# Side-chain recognition between a minibinder and a Zixibacteria aspartyl protease family protein

Target sequence: MGQVKVKIDVVNWADMQLSAKGYIPSDKIRRLELDALVDTGAASLNLPVSVIEKLGLIKADERIIRTANGTVTRKVYAGAWVTILGRSHIFGVVELPDDCPPLIGVVVLEELDLVPNPTKETLEPNPAHGGEWTSYAY

Starting binder sequence: SRALRRLVERFLAQRPTPAEVRAFLAELVRRGLVGRNSPSALLLAGLLRSWEESGDLSYDTFAAGALDIVRDEEAARAR

Predicted complex (target, then binder):
Amino acid sequence: MGQVKVKIDVVNWADMQLSAKGYIPSDKIRRLELDALVDTGAASLNLPVSVIEKLGLIKADERIIRTANGTVTRKVYAGAWVTILGRSHIFGVVELPDDCPPLIGVVVLEELDLVPNPTKETLEPNPAHGGEWTSYAY
Amino acid sequence: SRALRRLVERFLAQRPTPAEVRAFLAELVRRGLVGRNSPSALLLAGLLRSWEESGDLSYDTFAAGALDIVRDEEAARAR
Repeated sequence: MGQVKVKIDVVNWADMQLSAKGYIPSDKIRRLELDALVDTGAASLNLPVSVIEKLGLIKADERIIRTANGTVTRKVYAGAWVTILGRSHIFGVVELPDDCPPLIGVVVLEELDLVPNPTKETLEPNPAHGGEWTSYAY
Repeated sequence: SRALRRLVERFLAQRPTPAEVRAFLAELVRRGLVGRNSPSALLLAGLLRSWEESGDLSYDTFAAGALDIVRDEEAARAR
């Protein structure tokens, strides 16, 4: 089974909204195209600190991660507008060290109704839904 | 219904510094007038950063945007 990598588009949601309202020019909207690794062991969208800084995402909280050797605090940011395979939604972001690749966790996959196929090394629209974007509260 | 808008309008009429605006926004969140991590809080923080960092946003444009965001917040709460 191989790794599942996917190209993602990440836009600063507040910039996008402010530009749509005419308060900032569209060329000031901060955005990046990234190669990300799908990681079903992760919950959230995780981005390296330098990526978060380039996008200008705003710190919203801190998360305490318990490890075998103690606890680690990770900053949590808000307002990442993420598009994968033409499907878009807003997500919070947990920071990563800059030597880690961007990670796509289960919260992102579930919201966008995407399923990893480790054998093909692809991320695909959910085949149980006929490839149609479906989301239910259950 | 318009108490938050009037509060913000009065504050902005004093042409505060960026530091004073940051403190004011923190106070709005503390008082529950704007939700922590809400869409309105994200937009206000982003607008403040654009005003501070960019030469492309005048104070008057910043102030108009801030009042617009607050107006939308009040409308959302009324629903």

The target is an aspartyl protease family protein from a candidate division Zixibacteria bacterium, and the sequence shown may be a single domain of it. The binder is a 79-residue minibinder. All structures and binding outcomes described here are computed, and none is measured.

The site centres on a helical stretch of the target bearing W13, A14, Q17, L18 and K21. Around it lie Y23, I24, K28, R30, G56, I58, A60 and A78, mostly in loops. The binder presents its third helix to this surface, with further contacts from its loops and fourth helix. Each mutant is made from the running best, initially the starting design, and compared with it.

## R49→L

The expectation from the model is that R49→L weakens binding. In the binder's third helix, R49 hydrogen-bonds to the backbone of target G56, but also lies near the like charge of target R30. Leucine removes that charge along with any capacity for side-chain hydrogen bonding, and the mutant cannot be placed on the target with confidence. A purely hydrocarbon side chain probably suits this polar spot poorly. The starting design remains the running best.

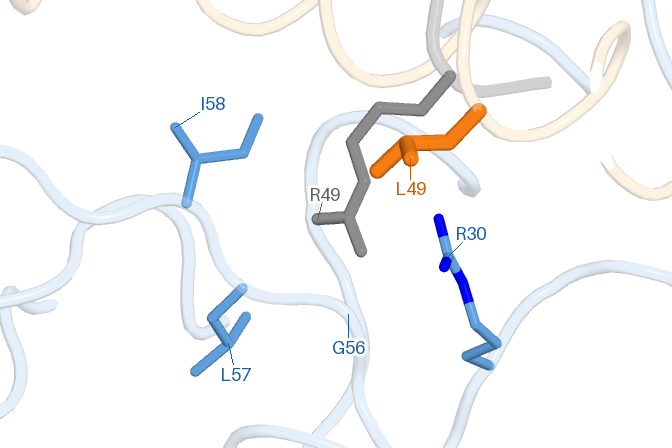
R49→L beside target R30, G56, L57 and I58, with the old side chain in gray, the new one in orange and target residues in blue. Only one of the repeated predictions is pictured each time, with dashes for its possible hydrogen bonds; the text follows the consensus of the predictions, so the two can differ.

## S50→I

In predicted binding, the S50→I mutant is improved. Binder S50, also in the third helix, only grazes target I24, whereas isoleucine packs against it. The likely benefit is that a small polar group gives way to a hydrocarbon large enough to reach a hydrophobic partner. This mutant becomes the running best.

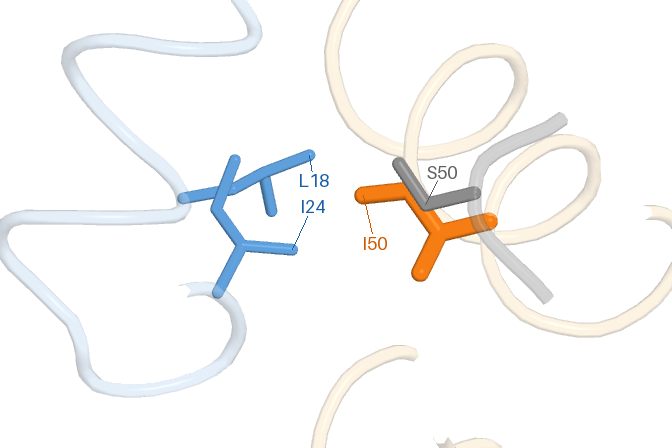
S50→I with target L18 and I24.

## L47→K

The computed verdict on L47→K is strongly detrimental. In the running best, L47 extends from the third helix to rest against target L18 and Y23. With lysine, no reliable arrangement of the complex emerges. Burying a charged amine among nonpolar groups means stripping away its water without compensation, which may explain the loss. Leucine stays.

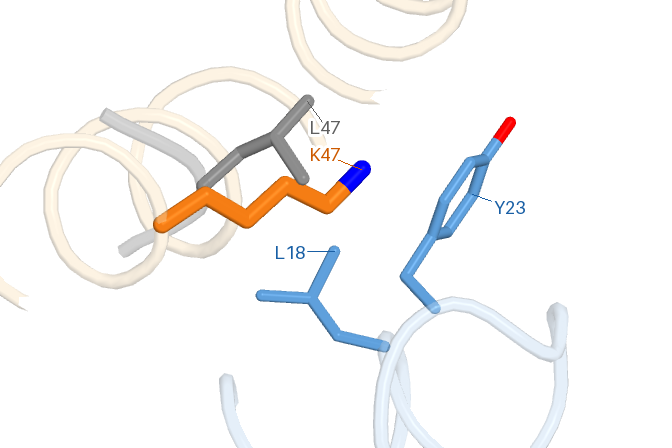
L47→K overlaid on the earlier design's pose, with target L18 and Y23.

## L57→K

In a word, the prediction for L57→K is worse, and by a wide margin. Binder L57 lies in a loop and makes only glancing contact with target Y23, yet the lysine mutant has no dependable docked position. So small a contact does not explain the result, although the leucine may help support the binder's own structure. The mutation is dropped.

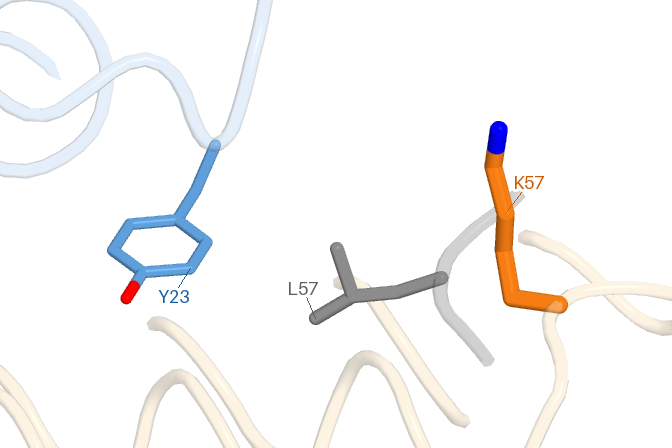
Binder L57→K near target Y23.

## R49→D

R49→D is predicted to be unfavorable for binding. Aspartate replaces the like-charge pairing with target R30 by a salt bridge, and binder L42 gains packing against target I58. The hydrogen bond to the backbone of target G56, however, disappears. An exposed salt bridge competes with water and may be worth less than the bond it displaces. The running best keeps R49.

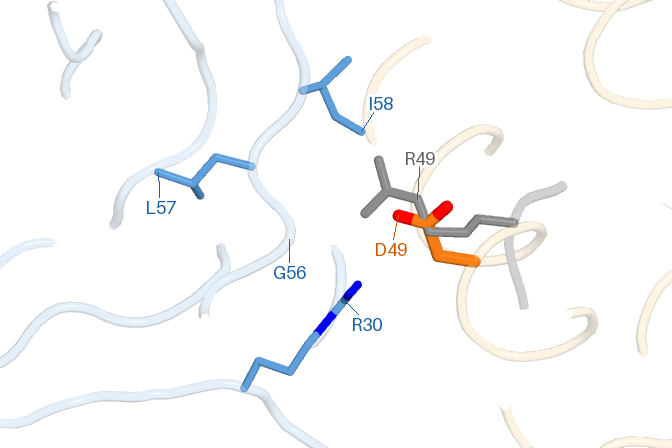
R49→D with target R30, G56, L57 and I58.

## I50→M

The model suggests that I50→M greatly weakens binding. Methionine keeps isoleucine's contact with target I24 and reaches target K28 as well, so the contacts alone do not account for the decline. One possibility is that a flexible, unbranched chain pays more to be held still than the compact isoleucine does. I50 is retained.

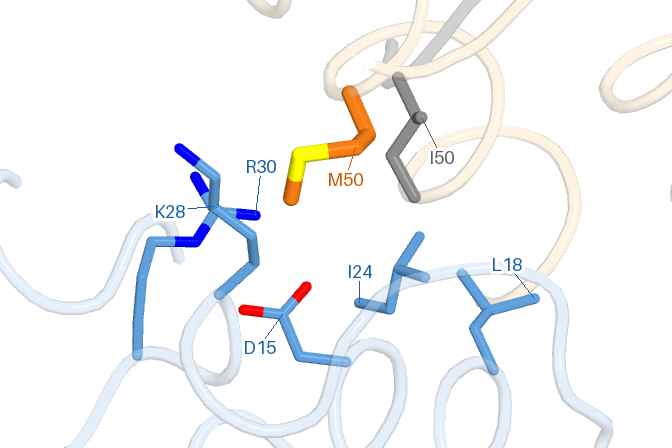
I50→M among target D15, L18, I24, K28 and R30.

## L7→A

As modelled, binding of the L7→A mutant is impaired. Position 7 belongs to the binder's first helix, and neither residue there makes a persistent contact with the target. Any effect is presumably indirect, perhaps through looser packing among the binder's helices. The running best is unchanged.

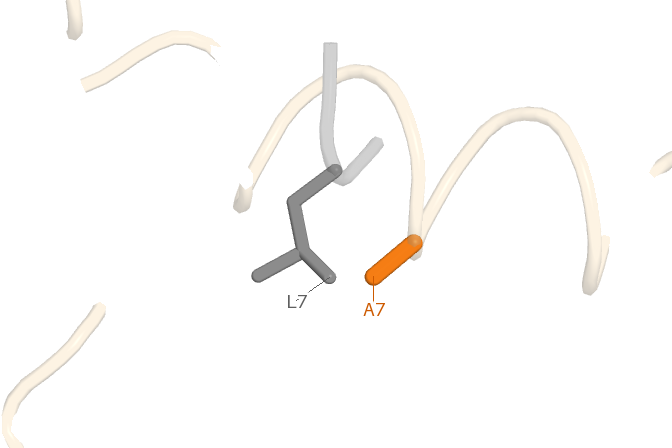
L7→A, with no target residue near enough to be shown.

## L42→E

The calculation judges L42→E highly detrimental. Binder L42, early in the third helix, lies against target W13 and A78. Neither the aromatic ring nor the methyl group offers a countercharge for glutamate, and the mutant's placement becomes uncertain. This patch appears to need a nonpolar partner, and leucine is kept.

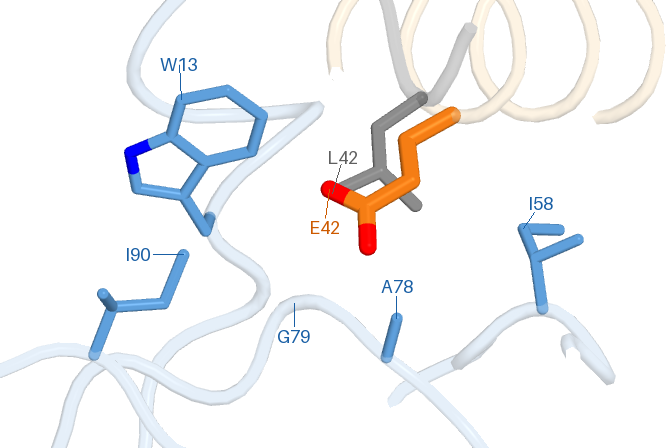
L42→E with target W13, I58, A78, G79 and I90.

## G46→T

The forecast for G46→T comes down to far better. Lacking a side chain, binder G46 merely brushes target L18 and I58, while threonine packs against target A14 and L18. The neighbors adjust too: binder L42 and R49 both gain packing on target I58, and R49 no longer lies close to target R30.

Threonine plausibly fills a gap in the middle of the third helix's binding face, though its direct contribution cannot be separated from these adjustments. The running best now carries S50→I + G46→T.

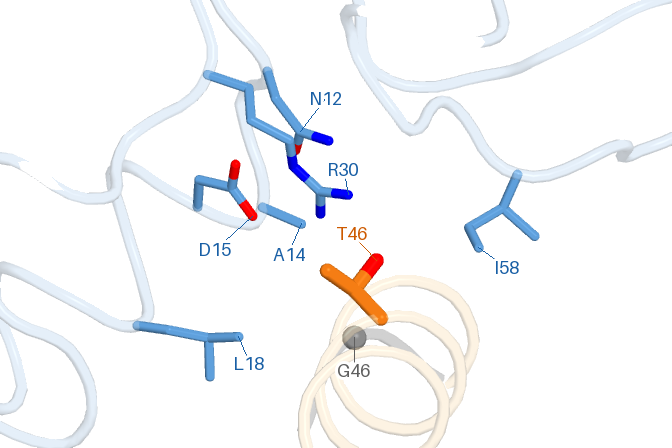
G46→T among target N12, A14, D15, L18, R30 and I58.

## R49→D in the presence of T46

This time R49→D is predicted to be roughly neutral for binding. In the new running best, R49 hydrogen-bonds to the backbone of target L57 and packs on target I58. Aspartate keeps only a light touch on I58 and forms no salt bridge with target R30. The contacts do not reveal why these losses cost so little, but the comparison shows that one mutation can fare differently once its surroundings change. R49 stays.

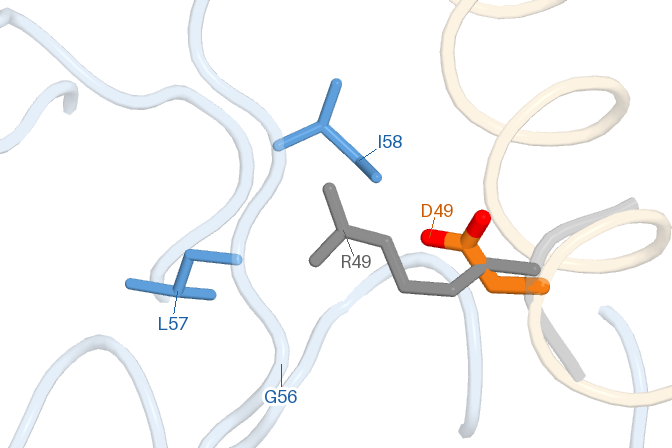
R49→D in the T46 background, with target G56, L57 and I58.

## L43→F

The model's estimate is that L43→F sharply weakens binding. From the third helix, L43 nestles against W13, A14, Q17 and L18 of the target helix. Phenylalanine is also hydrophobic, but its mutant yields no trustworthy complex. A broad, rigid ring probably fits poorly in the space that leucine occupies. The mutation is not carried forward.

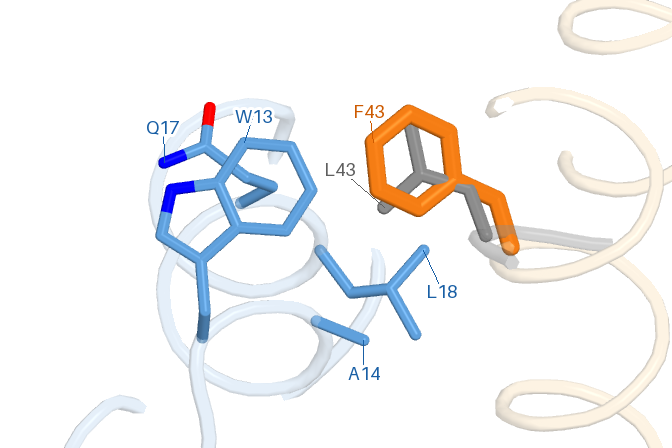
L43→F against target W13, A14, Q17 and L18.

## L43→W

For L43→W, computed binding is severely impaired. Tryptophan puts a still larger ring system in place of the leucine that meets target W13, A14, Q17 and L18, and again the binder's position is unresolved. Together, the two aromatic mutants suggest that shape and size matter here as well as hydrophobicity. L43 remains.

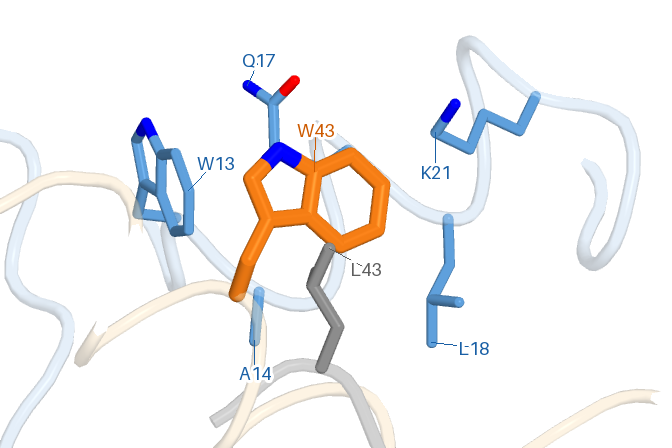
L43→W with target W13, A14, Q17, L18 and K21.

## R49→H

The predicted verdict on R49→H is markedly detrimental. Histidine gives up arginine's hydrogen bond to the backbone of target L57 and its packing on target I58, making only faint contact with target R30. Binder A45 also loses its packing on I58, and binder D56 loses its salt bridge to target K28. The short, rigid side chain seems to unsettle the interface beyond its own position. The running best stands.

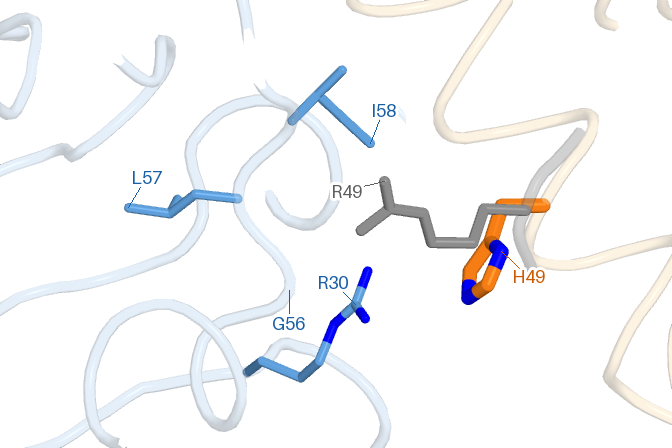
R49→H with target R30, G56, L57 and I58.

## T61→V

Put briefly, the prediction for T61→V is neutral. Position 61 lies in the binder's fourth helix, where threonine and valine alike only skim target Y23. The two have nearly the same shape, and exchanging a hydroxyl for a methyl group apparently matters little at so marginal a contact. Threonine is kept.

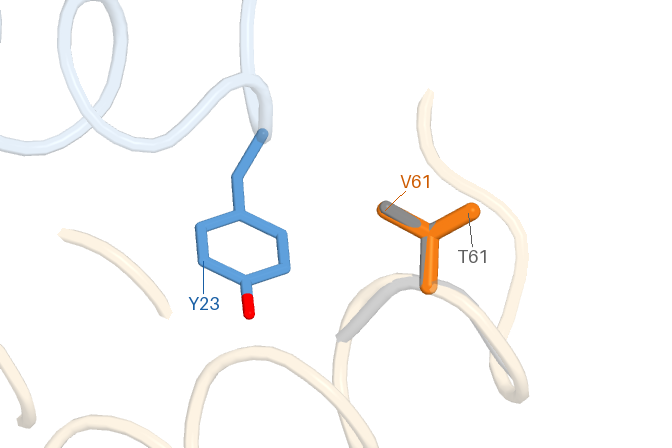
T61→V near target Y23.

## D72→Y

D72→Y is computed to be very unfavorable for binding. D72, in the binder's fourth helix, forms a salt bridge with target K21, as does binder D68 one turn away. Tyrosine removes the charge and scarcely reaches the lysine, so the lost ion pair is the likeliest cause. Aspartate stays.

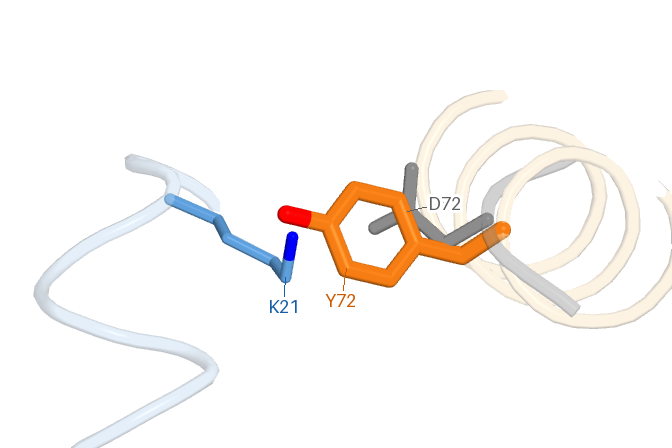
D72→Y beside target K21.

## G65→E

The modelling indicates that G65→E weakens binding substantially. G65 of the fourth helix lightly touches target Y23, and the glutamate mutant has no well-defined bound position. Glycine may allow a close approach that a long, charged side chain obstructs, although this mutant cannot distinguish size from charge. Glycine is retained.

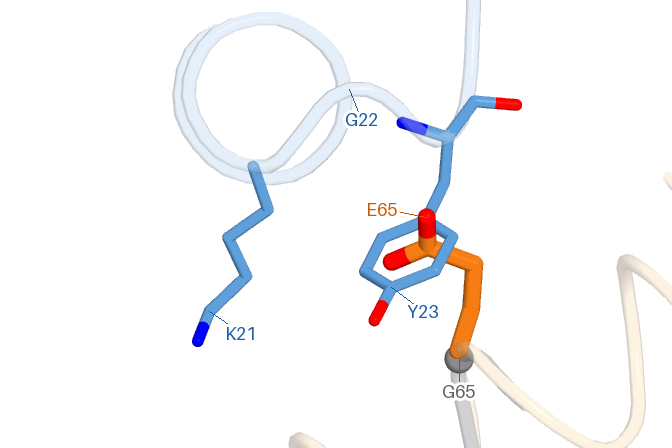
G65→E overlaid on the earlier design's pose, with target K21, G22 and Y23.

## R49→Q

In predicted binding, the R49→Q mutant is improved. Arginine's bond to the backbone of target L57 and its packing on target I58 give way to hydrogen bonds with target R30 and the backbone of target G56. Glutamine's neutral amide can both donate and accept, and it appears to have the reach to satisfy both partners. Leucine, aspartate and histidine show no such pairing. This mutant becomes the running best.

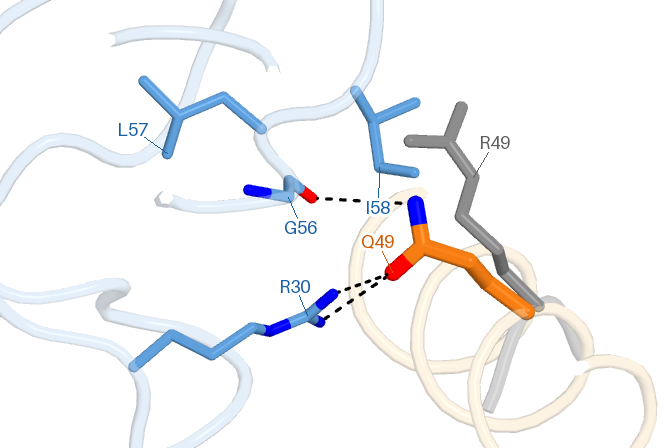
R49→Q with target R30, G56, L57 and I58.

## The final design

The best design overall carries G46→T + R49→Q + S50→I, all in the third helix. It is predicted to bind far better than the starting design, and its interface is modelled with confidence.

Final binder sequence: SRALRRLVERFLAQRPTPAEVRAFLAELVRRGLVGRNSPSALLLATLLQIWEESGDLSYDTFAAGALDIVRDEEAARAR

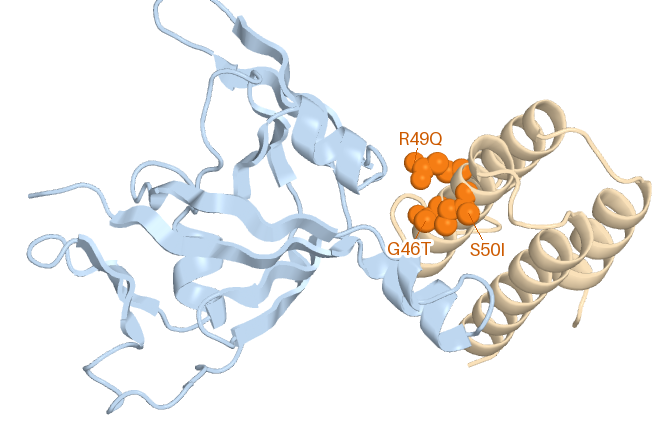
The final complex, with the target in pale blue, the binder in pale orange and the side chains that differ from the start as orange spheres.

## What the target asks of a binder

The predictions favor a closely fitted, largely nonpolar face on the binder's third helix. L42 covers target W13, I58 and A78, L43 fits against the target helix, and L47 meets target L18. Threonine is preferred to glycine at position 46, opposite target A14 and L18, and isoleucine to serine or methionine at position 50, opposite target I24.

Around this face, they favor well-placed polar groups. Glutamine at position 49 links target R30 with the backbone of target G56, and aspartate at position 72 pairs with target K21. The final model also has binder D68 engaging target K21 and Y23, binder D56 pairing with target K28, binder N37 bonding to the backbone of target A60, and binder A45 resting on target I58, though none of those positions is tested by mutation.

The predictions disfavor charge at binder positions 42 and 47, aromatic bulk at 43, leucine or histidine at 49, and tyrosine at 72, and they show no advantage for aspartate at 49. They also favor keeping binder L7, L57 and G65, which touch the target little or not at all but fare poorly with the replacements tried.